Point mutations in a nanobody against a Chloroflexota cytoskeletal protein

The target is a polymer-forming cytoskeletal protein from Chloroflexota, or possibly one domain of it. The site spans several strands and nearby loops, and the binder is a 125-residue nanobody (VHH).

Target sequence: MFTSRKPDPWQRAATAQTVLAAQSSFNGTLRVEGSVRIEGACAGAVHATATIFVGSQAQVTATLQAQQVLIAGTVRANVQAQVVGLLSGAQVFGNITTREFSSEEDSSFQGELLLLE

Starting nanobody: EVQLVESGGGVVQPGGSLRLSCAASGFTIRINDMYWYRQAAGIERELIAAINPIGDTGYVDSVKGRFTISRDNSENTMYLQMNSLRAEDTGLYYCARARGFPRDFLRPSESDLSWGQGTLVTVSS

Modelled complex:
């Protein structure tokens, strides 16, 4: 057991992620190899090869495409992913196209759900 | 009505194995950051294992290679397989769920977690 000047006892190095911070505003097309964490305002389009996380304070009007899209905040746009999850407090206004859909009780969704086979 | 119910604790000899379960209701394990913590007598609760929605895992050094976190999404249940148990592994084991997306899933704020009641593991010779 190390105590001082050693890295965190967790054996995972920090992994860089693309983060749109809570005080930021982005409008454009974002393409990321990996995952994107959106905490602020985001318009246009976001394409990630892994996961898009929409934080609880985020206001997203960008279309979202990834392997997974996990939403705790507000999205007013269409979402396409293999897995879409709405956490408590999520609000989605738009169509969701996905293979697997999950939502928690305090989320809301207004639009069409199109399930892929 | 978020509930986390741990089970599978018990008394085991050093070198033995146990598998803990965490049955979840009121939320979906698949889309949440999930955690195992343990608390030995007189010590603060410590995070020992984590799994996020994309399947990344992390372990504290003292359990790496001996403990494995996993989940069964169809049963909405998370597991902790504990092998090669030692006396210092004795304690109360809790599962926990993050109520959002921590910036680093290996460093959640404990105030942002929902907790189970715990299951006791005793490793004694």
């Amino acid at each position: 057991m190390f105590t001082s000047r050693k890295p965190d006892p967790w054996q995972r190095a920090a992994t860089a992620q693309t983060v749109l911070a809570a005080q930021s505003s982005f409008n454009g097309t974002l393409r990321v190899e990996g995952s994107v964490r959106i905490e602020g305002a985001c318009a246009g389009a976001v394409h990630a090869t892994a996961t898009i996380f929409v934080g609880s304070q985020a206001q997203v009007t960008a279309t979202l495409q990834a392997q997974q899209v996990l939403i705790a905040g507000t999205v007013r746009a269409n979402v396409q992913a293999q897995v879409v999850g709405l956490l408590s407090g999520a609000q989605v206004f738009g169509n969701i196209t996905t293979r697997e859909f999950s939502s928690e009780e305090d989320s809301s969704f207004q639009g069409e759900l199109l399930l892929l086979e | 009505e978020v509930q986390l119910v741990e089970s599978g604790g018990g008394v085991v000899q050093p070198g033995g194995s146990l598998r803990l379960s965490c049955a979840a209701s009121g939320f979906t394990i698949r889309i949440n950051d999930m955690y195992w913590y343990r608390q030995a007598a007189g010590i603060e609760r410590e995070l020992i294992a984590a799994i996020n929605p994309i399947g990344d895992t992390g372990y504290v050094d003292s359990v790496k290679g001996r403990f494995t976190i996993s989940r069964d999404n169809s049963e909405n249940t998370m597991y902790l397989q504990m092998n090669s148990l030692r006396a210092e592994d004795t304690g109360l084991y809790y599962c926990a769920r993050a109520r959002g997306f921590p910036r680093d899933f290996l460093r959640p704020s404990e105030s942002d977690l929902s907790w189970g009641q715990g299951t006791l593991v005793t490793v004694s010779s």

Residues are numbered sequentially along each chain, not by an antibody scheme. All structures here, and all gains, losses and ties, are computed rather than measured. Each round is compared with the working design, meaning the best variant so far.

Round 1. If Thr28Val goes into CDR1, the starting design is predicted to be outperformed. Threonine only grazes target Ser102 and Glu104, whereas valine rests against Glu104 and makes a backbone hydrogen bond to it. The nanobody shifts, and its Arg97 loses a salt bridge to Glu104. Valine's side chain cannot hydrogen bond, so the gain probably reflects better seating of the loop. Val28 is kept.

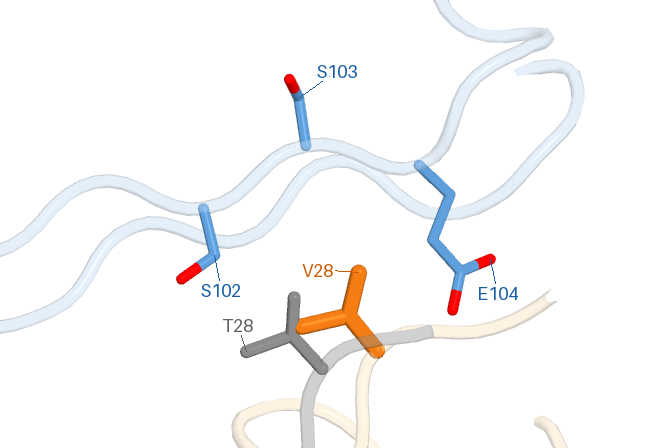
Thr28Val beside target Ser102, Ser103 and Glu104, with the old side chain gray, the new one orange and target residues blue. The close-ups each come from a single predicted structure, whose polar contacts are dashed; the text counts only contacts that most of the models share.

Round 2. Binding is evaluated for Asn32Arg in CDR1, which is predicted to help. Asparagine's hydrogen bond to target Glu104 becomes a salt bridge, and the longer side chain also lies against target Leu87. Binder Phe101 picks up target Ala72 as well. Arginine seems to suit a spot where an acid sits beside a hydrophobic residue, and it joins the working design.

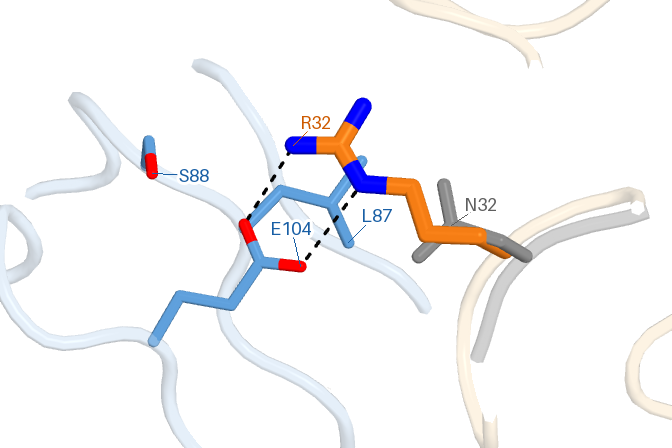
Asn32Arg with target Leu87, Ser88 and Glu104.

Round 3. Next is Arg30Gly in CDR1, and the result is a looser predicted binder. Arginine forms a salt bridge with target Glu100, while glycine makes no lasting contact and the nanobody moves. Both the lost charge pair and a more flexible loop could contribute. Arg30 stays.

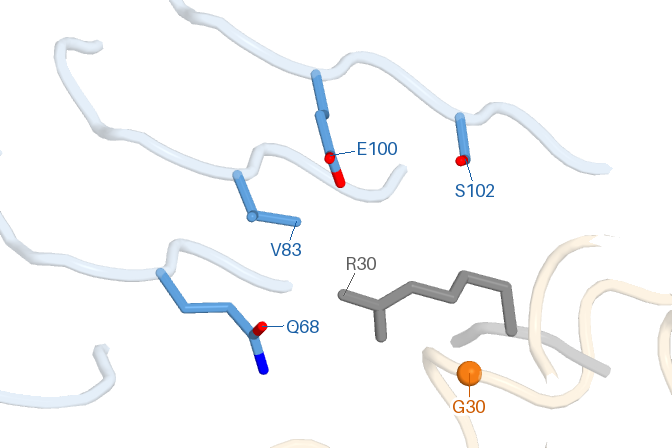
Arg30Gly with target Gln68, Val83, Glu100 and Ser102.

Round 4. The binder bearing Arg32Leu is predicted to underperform the working design badly. Leucine could in principle replace arginine against target Leu87, but it cannot form the salt bridge to Glu104. That explanation is an inference, since the variant cannot be placed reliably on the target.

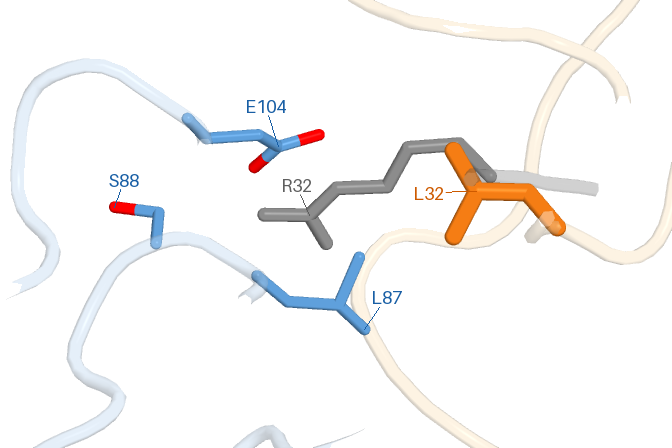
Arg32Leu with target Leu87, Ser88 and Glu104.

Round 5. Arg32Tyr is expected to make the nanobody a much looser binder. Again there is no trustworthy model of the complex. A rigid, neutral ring is presumably a poor substitute for a flexible cation that reaches both Leu87 and Glu104 on the target. Arg32 stays.

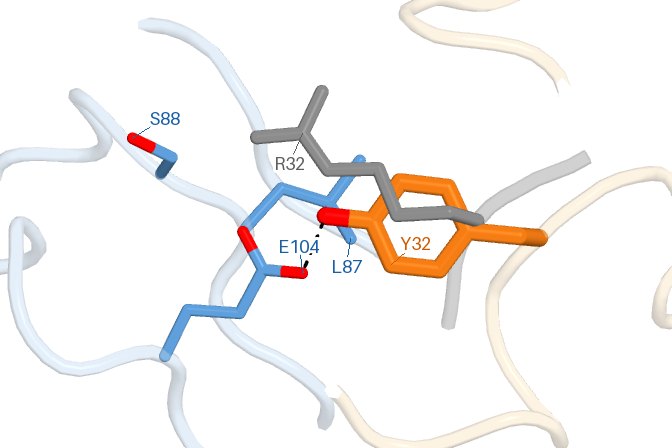
Arg32Tyr with target Leu87, Ser88 and Glu104.

Round 6. If Pro102Thr goes into CDR3, the working design is roughly matched in predicted binding. Both residues make a backbone hydrogen bond to target Arg37, which suggests that the proline ring is dispensable. Binder Phe101 gains a contact with target Val54 to no clear benefit, and Pro102 is retained.

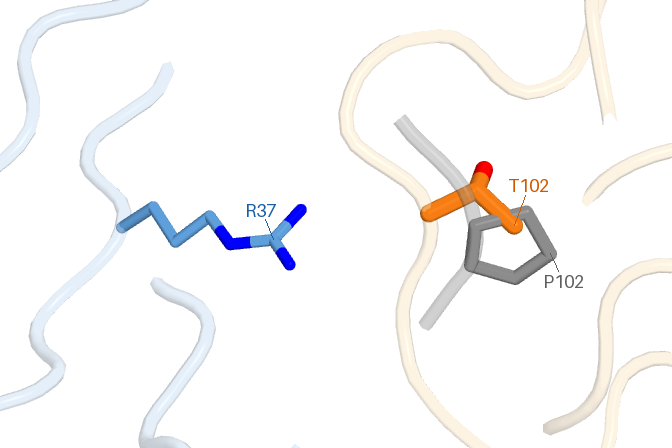
Pro102Thr with target Arg37.

Round 7. Binding is evaluated for Arg103Gly in CDR3, which neither helps nor hurts in the prediction. Arginine only brushes target Gln17, Val19 and Arg37, and glycine is similarly marginal near Arg37 and Phe53. As the nanobody resettles, its Ala50, Phe101 and Pro102 gain contacts with target Trp10, Val54 and Leu87 respectively, but Phe101 loses its backbone hydrogen bond to target Arg37. These changes may cancel out, and the mutation is not kept.

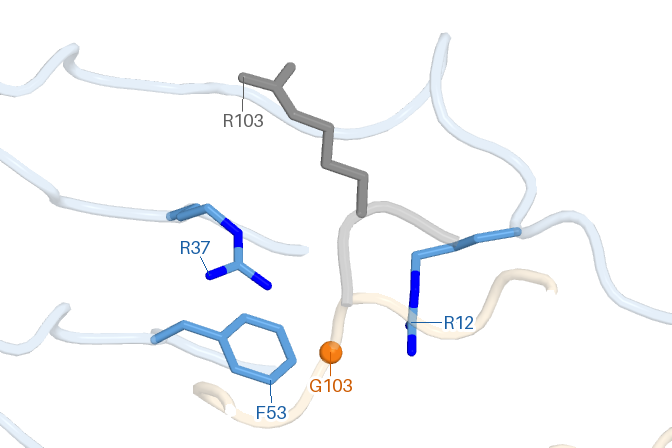
Arg103Gly with target Arg12, Arg37 and Phe53, the old binder superimposed on the new pose.

Round 8. The mutation under evaluation is Val28Arg, and it gives a far looser predicted binder. Arginine leans on target Ser102, giving up valine's packing and backbone hydrogen bond with Glu104. The binding position changes, and binder Pro102 loses its hydrogen bond to target Arg37. A long side chain here apparently disturbs both CDR1 and CDR3, so Val28 stays.

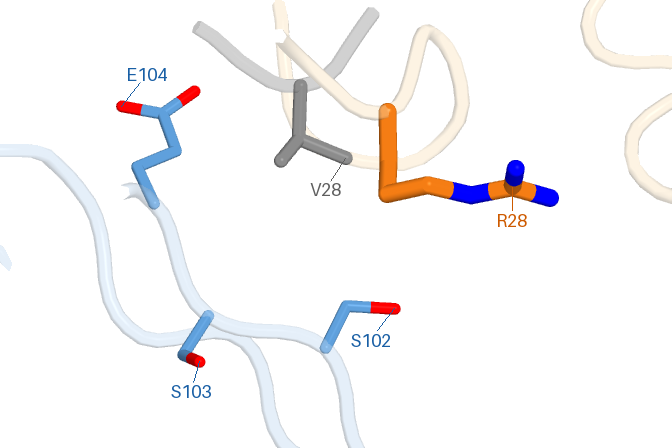
Val28Arg with target Ser102, Ser103 and Glu104.

Round 9. The binder bearing Arg32His falls far below the working design in predicted binding. Histidine still touches target Leu87 and Glu104, but a hydrogen bond replaces the salt bridge. It is shorter than arginine and mostly neutral, so it may engage the acid less well despite having the same neighbors.

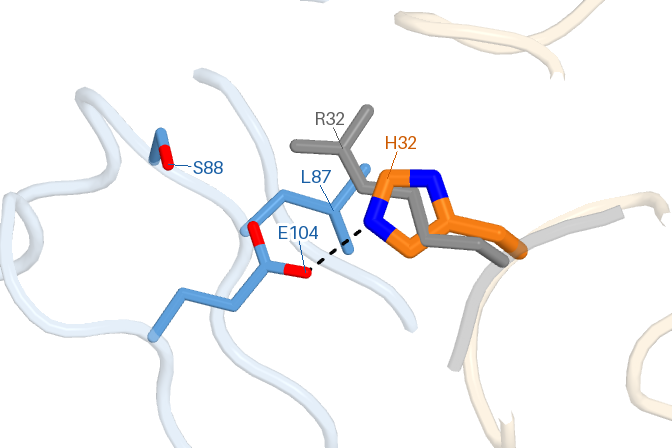
Arg32His with target Leu87, Ser88 and Glu104.

Round 10. Arg32Lys is predicted to loosen binding greatly. Lysine keeps the positive charge, yet no dependable bound arrangement emerges, so charge alone seems insufficient. Arginine's longer reach and flat guanidinium group, with several hydrogen bond donors, may be what lets it engage target Leu87 and Glu104 together. The working design is unchanged.

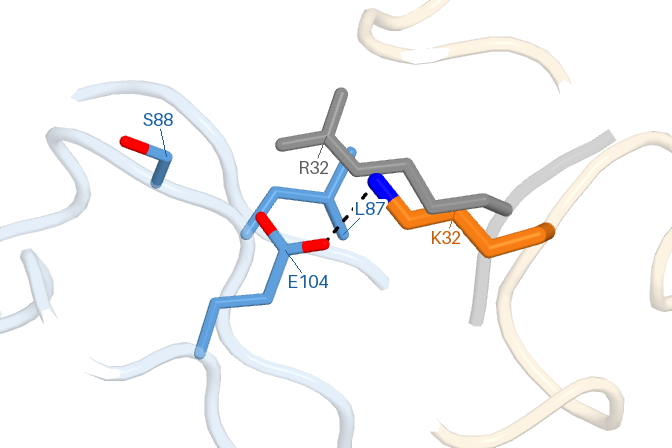
Arg32Lys with target Leu87, Ser88 and Glu104.

Round 11. If Ile54Glu goes into CDR2, the working design is expected to be outperformed. Isoleucine makes only glancing contact with target Thr51 and Gln68. Glutamate sits against Thr51 and hydrogen bonds to both it and target Ser35, while framework Val60 gains contact with target Trp10. A carboxylate plausibly suits these hydroxyl-bearing strand residues better than a hydrocarbon does. Glu54 is carried forward.

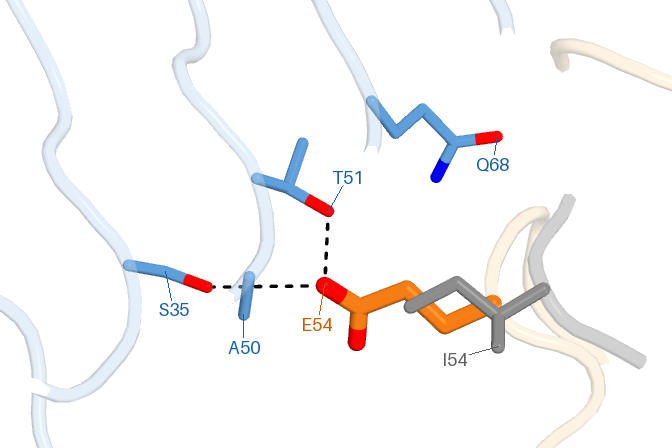
Ile54Glu with target Ser35, Ala50, Thr51 and Gln68.

Round 12. Binding is evaluated for Phe101Tyr in CDR3, which is predicted to hurt. Phenylalanine nestles among target Phe53, Val54, Gly55, Leu70, Ala72 and Leu87. Tyrosine keeps the backbone hydrogen bond to target Arg37 but loses Val54, Gly55 and Ala72. Its hydroxyl probably keeps the ring from settling into this nonpolar patch, and Phe101 stays.

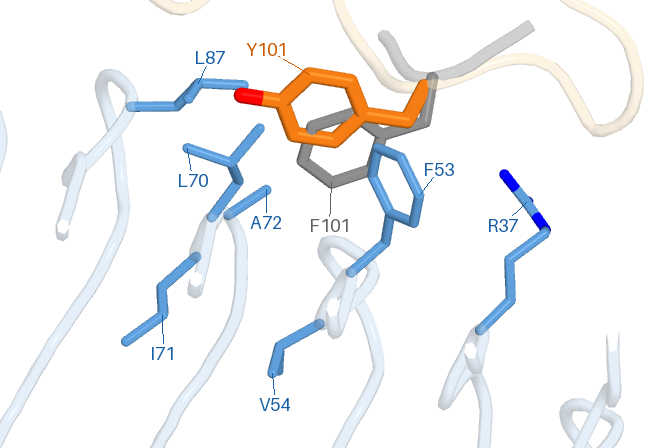
Phe101Tyr with target Arg37, Phe53, Val54, Leu70, Ala72 and Leu87.

Round 13. Next is Arg103Tyr, modelled as binding about as tightly as the working design. Arginine now touches target Val19, whereas tyrosine lies against Arg37 and hydrogen bonds to Glu39. The nanobody shifts, breaking its Glu54 bond to target Ser35 and its Val60 contact with target Trp10. The local gain appears to be paid for elsewhere, and Arg103 remains.

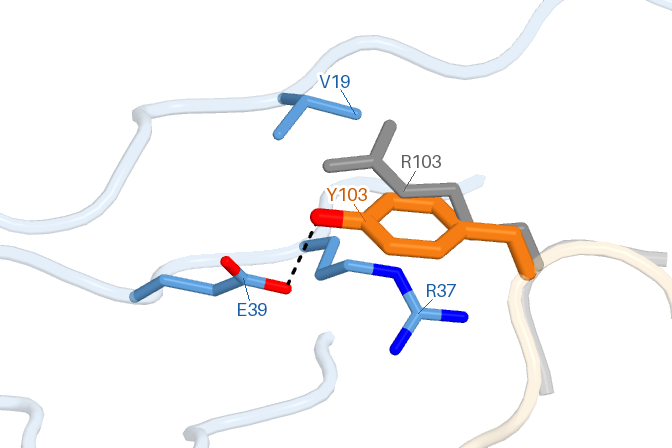
Arg103Tyr with target Val19, Arg37 and Glu39.

Round 14. The binder bearing Arg30Tyr is predicted to underperform the working design. It trades a hydrogen bond to target Gln68 and the Glu100 salt bridge for a hydrogen bond to Ser102. In the altered pose, binder Glu54 gains a bond to the target's Thr51 backbone, but binder Val60 and Phe101 lose target Trp10 and Ala72 respectively. As with glycine, the missing charge pair is a likely cause, and Arg30 stays.

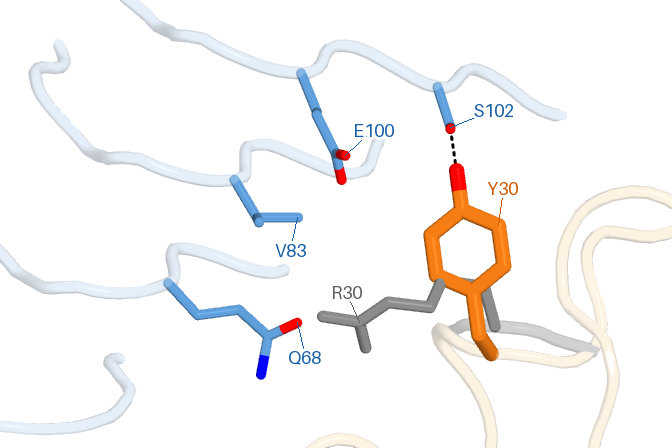
Arg30Tyr with target Gln68, Val83, Glu100 and Ser102.

Round 15. Arg32Asn, which restores the starting residue, is expected to make a looser binder. Asparagine hydrogen bonds to target Glu104 but offers neither the salt bridge nor the Leu87 contact, and binder Val60 loses target Trp10. The preference seen in round 2 therefore holds with Glu54 present.

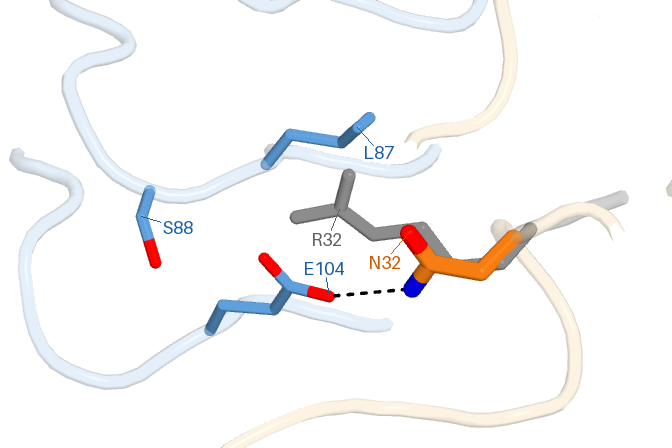
Arg32Asn with target Leu87, Ser88 and Glu104.

Round 16. If Arg32Lys is made again, now alongside Glu54, the working design remains by far the better predicted binder. The complex is once more too uncertain to interpret. The added CDR2 hydrogen bonds apparently cannot make up for losing arginine's fit to target Leu87 and Glu104.

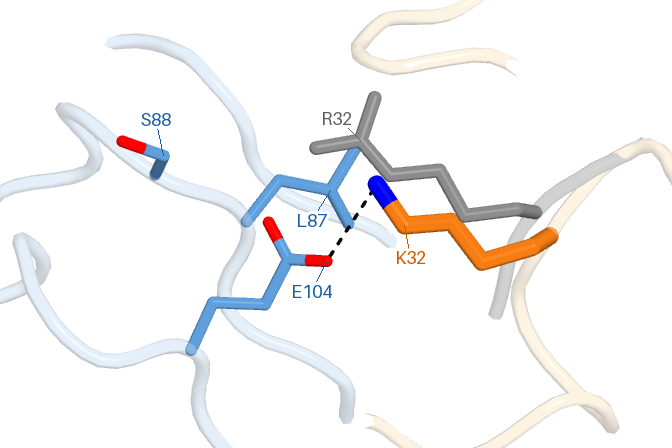
Arg32Lys with target Leu87, Ser88 and Glu104.

Round 17. Binding is reevaluated for Arg32His, which is predicted to hurt, though by a smaller margin than in round 9. Histidine again contacts target Leu87 and Glu104, with a hydrogen bond in place of the salt bridge. These contacts do not explain the milder penalty. Arg32 stays.

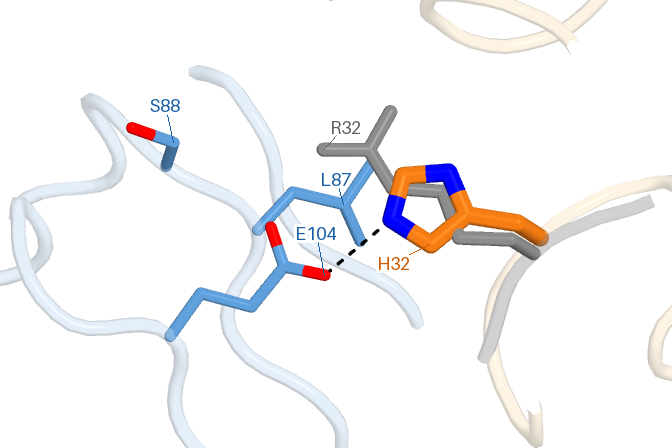
Arg32His with target Leu87, Ser88 and Glu104.

Round 18. The mutation under evaluation is Arg107Gly in CDR3, and it gives a looser predicted binder. The salt bridge to target Asp8 gives way to a backbone hydrogen bond to target Arg5. The nanobody repositions, so that its Ala50 meets target Trp10 while its Val60 loses that contact. Binder Glu54 and Phe101 also lose hydrogen bonds to target Ser35 and Arg37 respectively. Arg107 may help hold the wider interface in register, and it is retained.

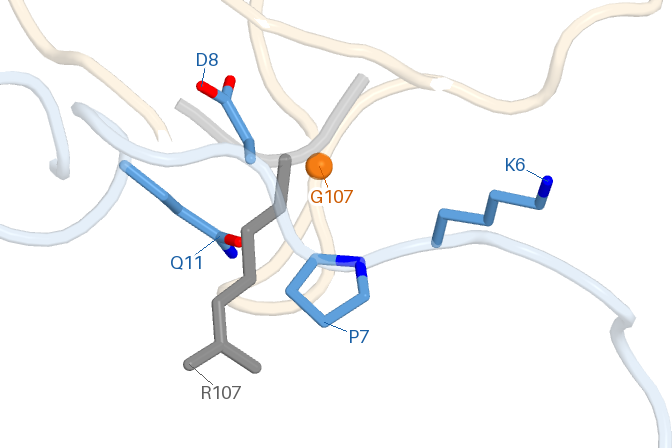
Arg107Gly with target Lys6, Pro7, Asp8 and Gln11.

The best design in the series is Thr28Val/Asn32Arg/Ile54Glu, which is predicted to bind far better than the start and has a confidently modelled interface.

Final nanobody: EVQLVESGGGVVQPGGSLRLSCAASGFVIRIRDMYWYRQAAGIERELIAAINPEGDTGYVDSVKGRFTISRDNSENTMYLQMNSLRAEDTGLYYCARARGFPRDFLRPSESDLSWGQGTLVTVSS

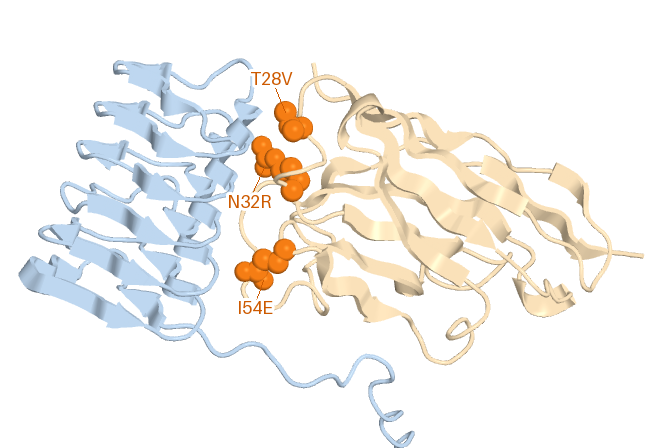
The final complex, with the target pale blue, the binder pale orange and side chains that differ from the start as orange spheres.

So what does this target want? In CDR1, the predictions favor a compact valine at 28 against target Glu104, arginine at 30 for target Glu100 and Gln68, and above all arginine at 32, spanning target Leu87 and Glu104. In CDR2 they favor glutamate at 54, facing target Ser35 and Thr51. In CDR3 they favor phenylalanine at 101 on the target's Phe53, Leu70 and Leu87 patch, backbone hydrogen bonding to target Arg37, and arginine at 107 opposite target Asp8.

Binder Ile31 and Pro53 also cover target Leu70, and binder Leu47, Val60 and Leu106 gather around target Trp10, although none of these is varied here. Binder positions 102 and 103 tolerate the replacements tried. The predictions argue against arginine at 28, a hydroxyl on the ring at 101, and giving up the arginines at 30, 32 or 107, even for lysine in the case of 32.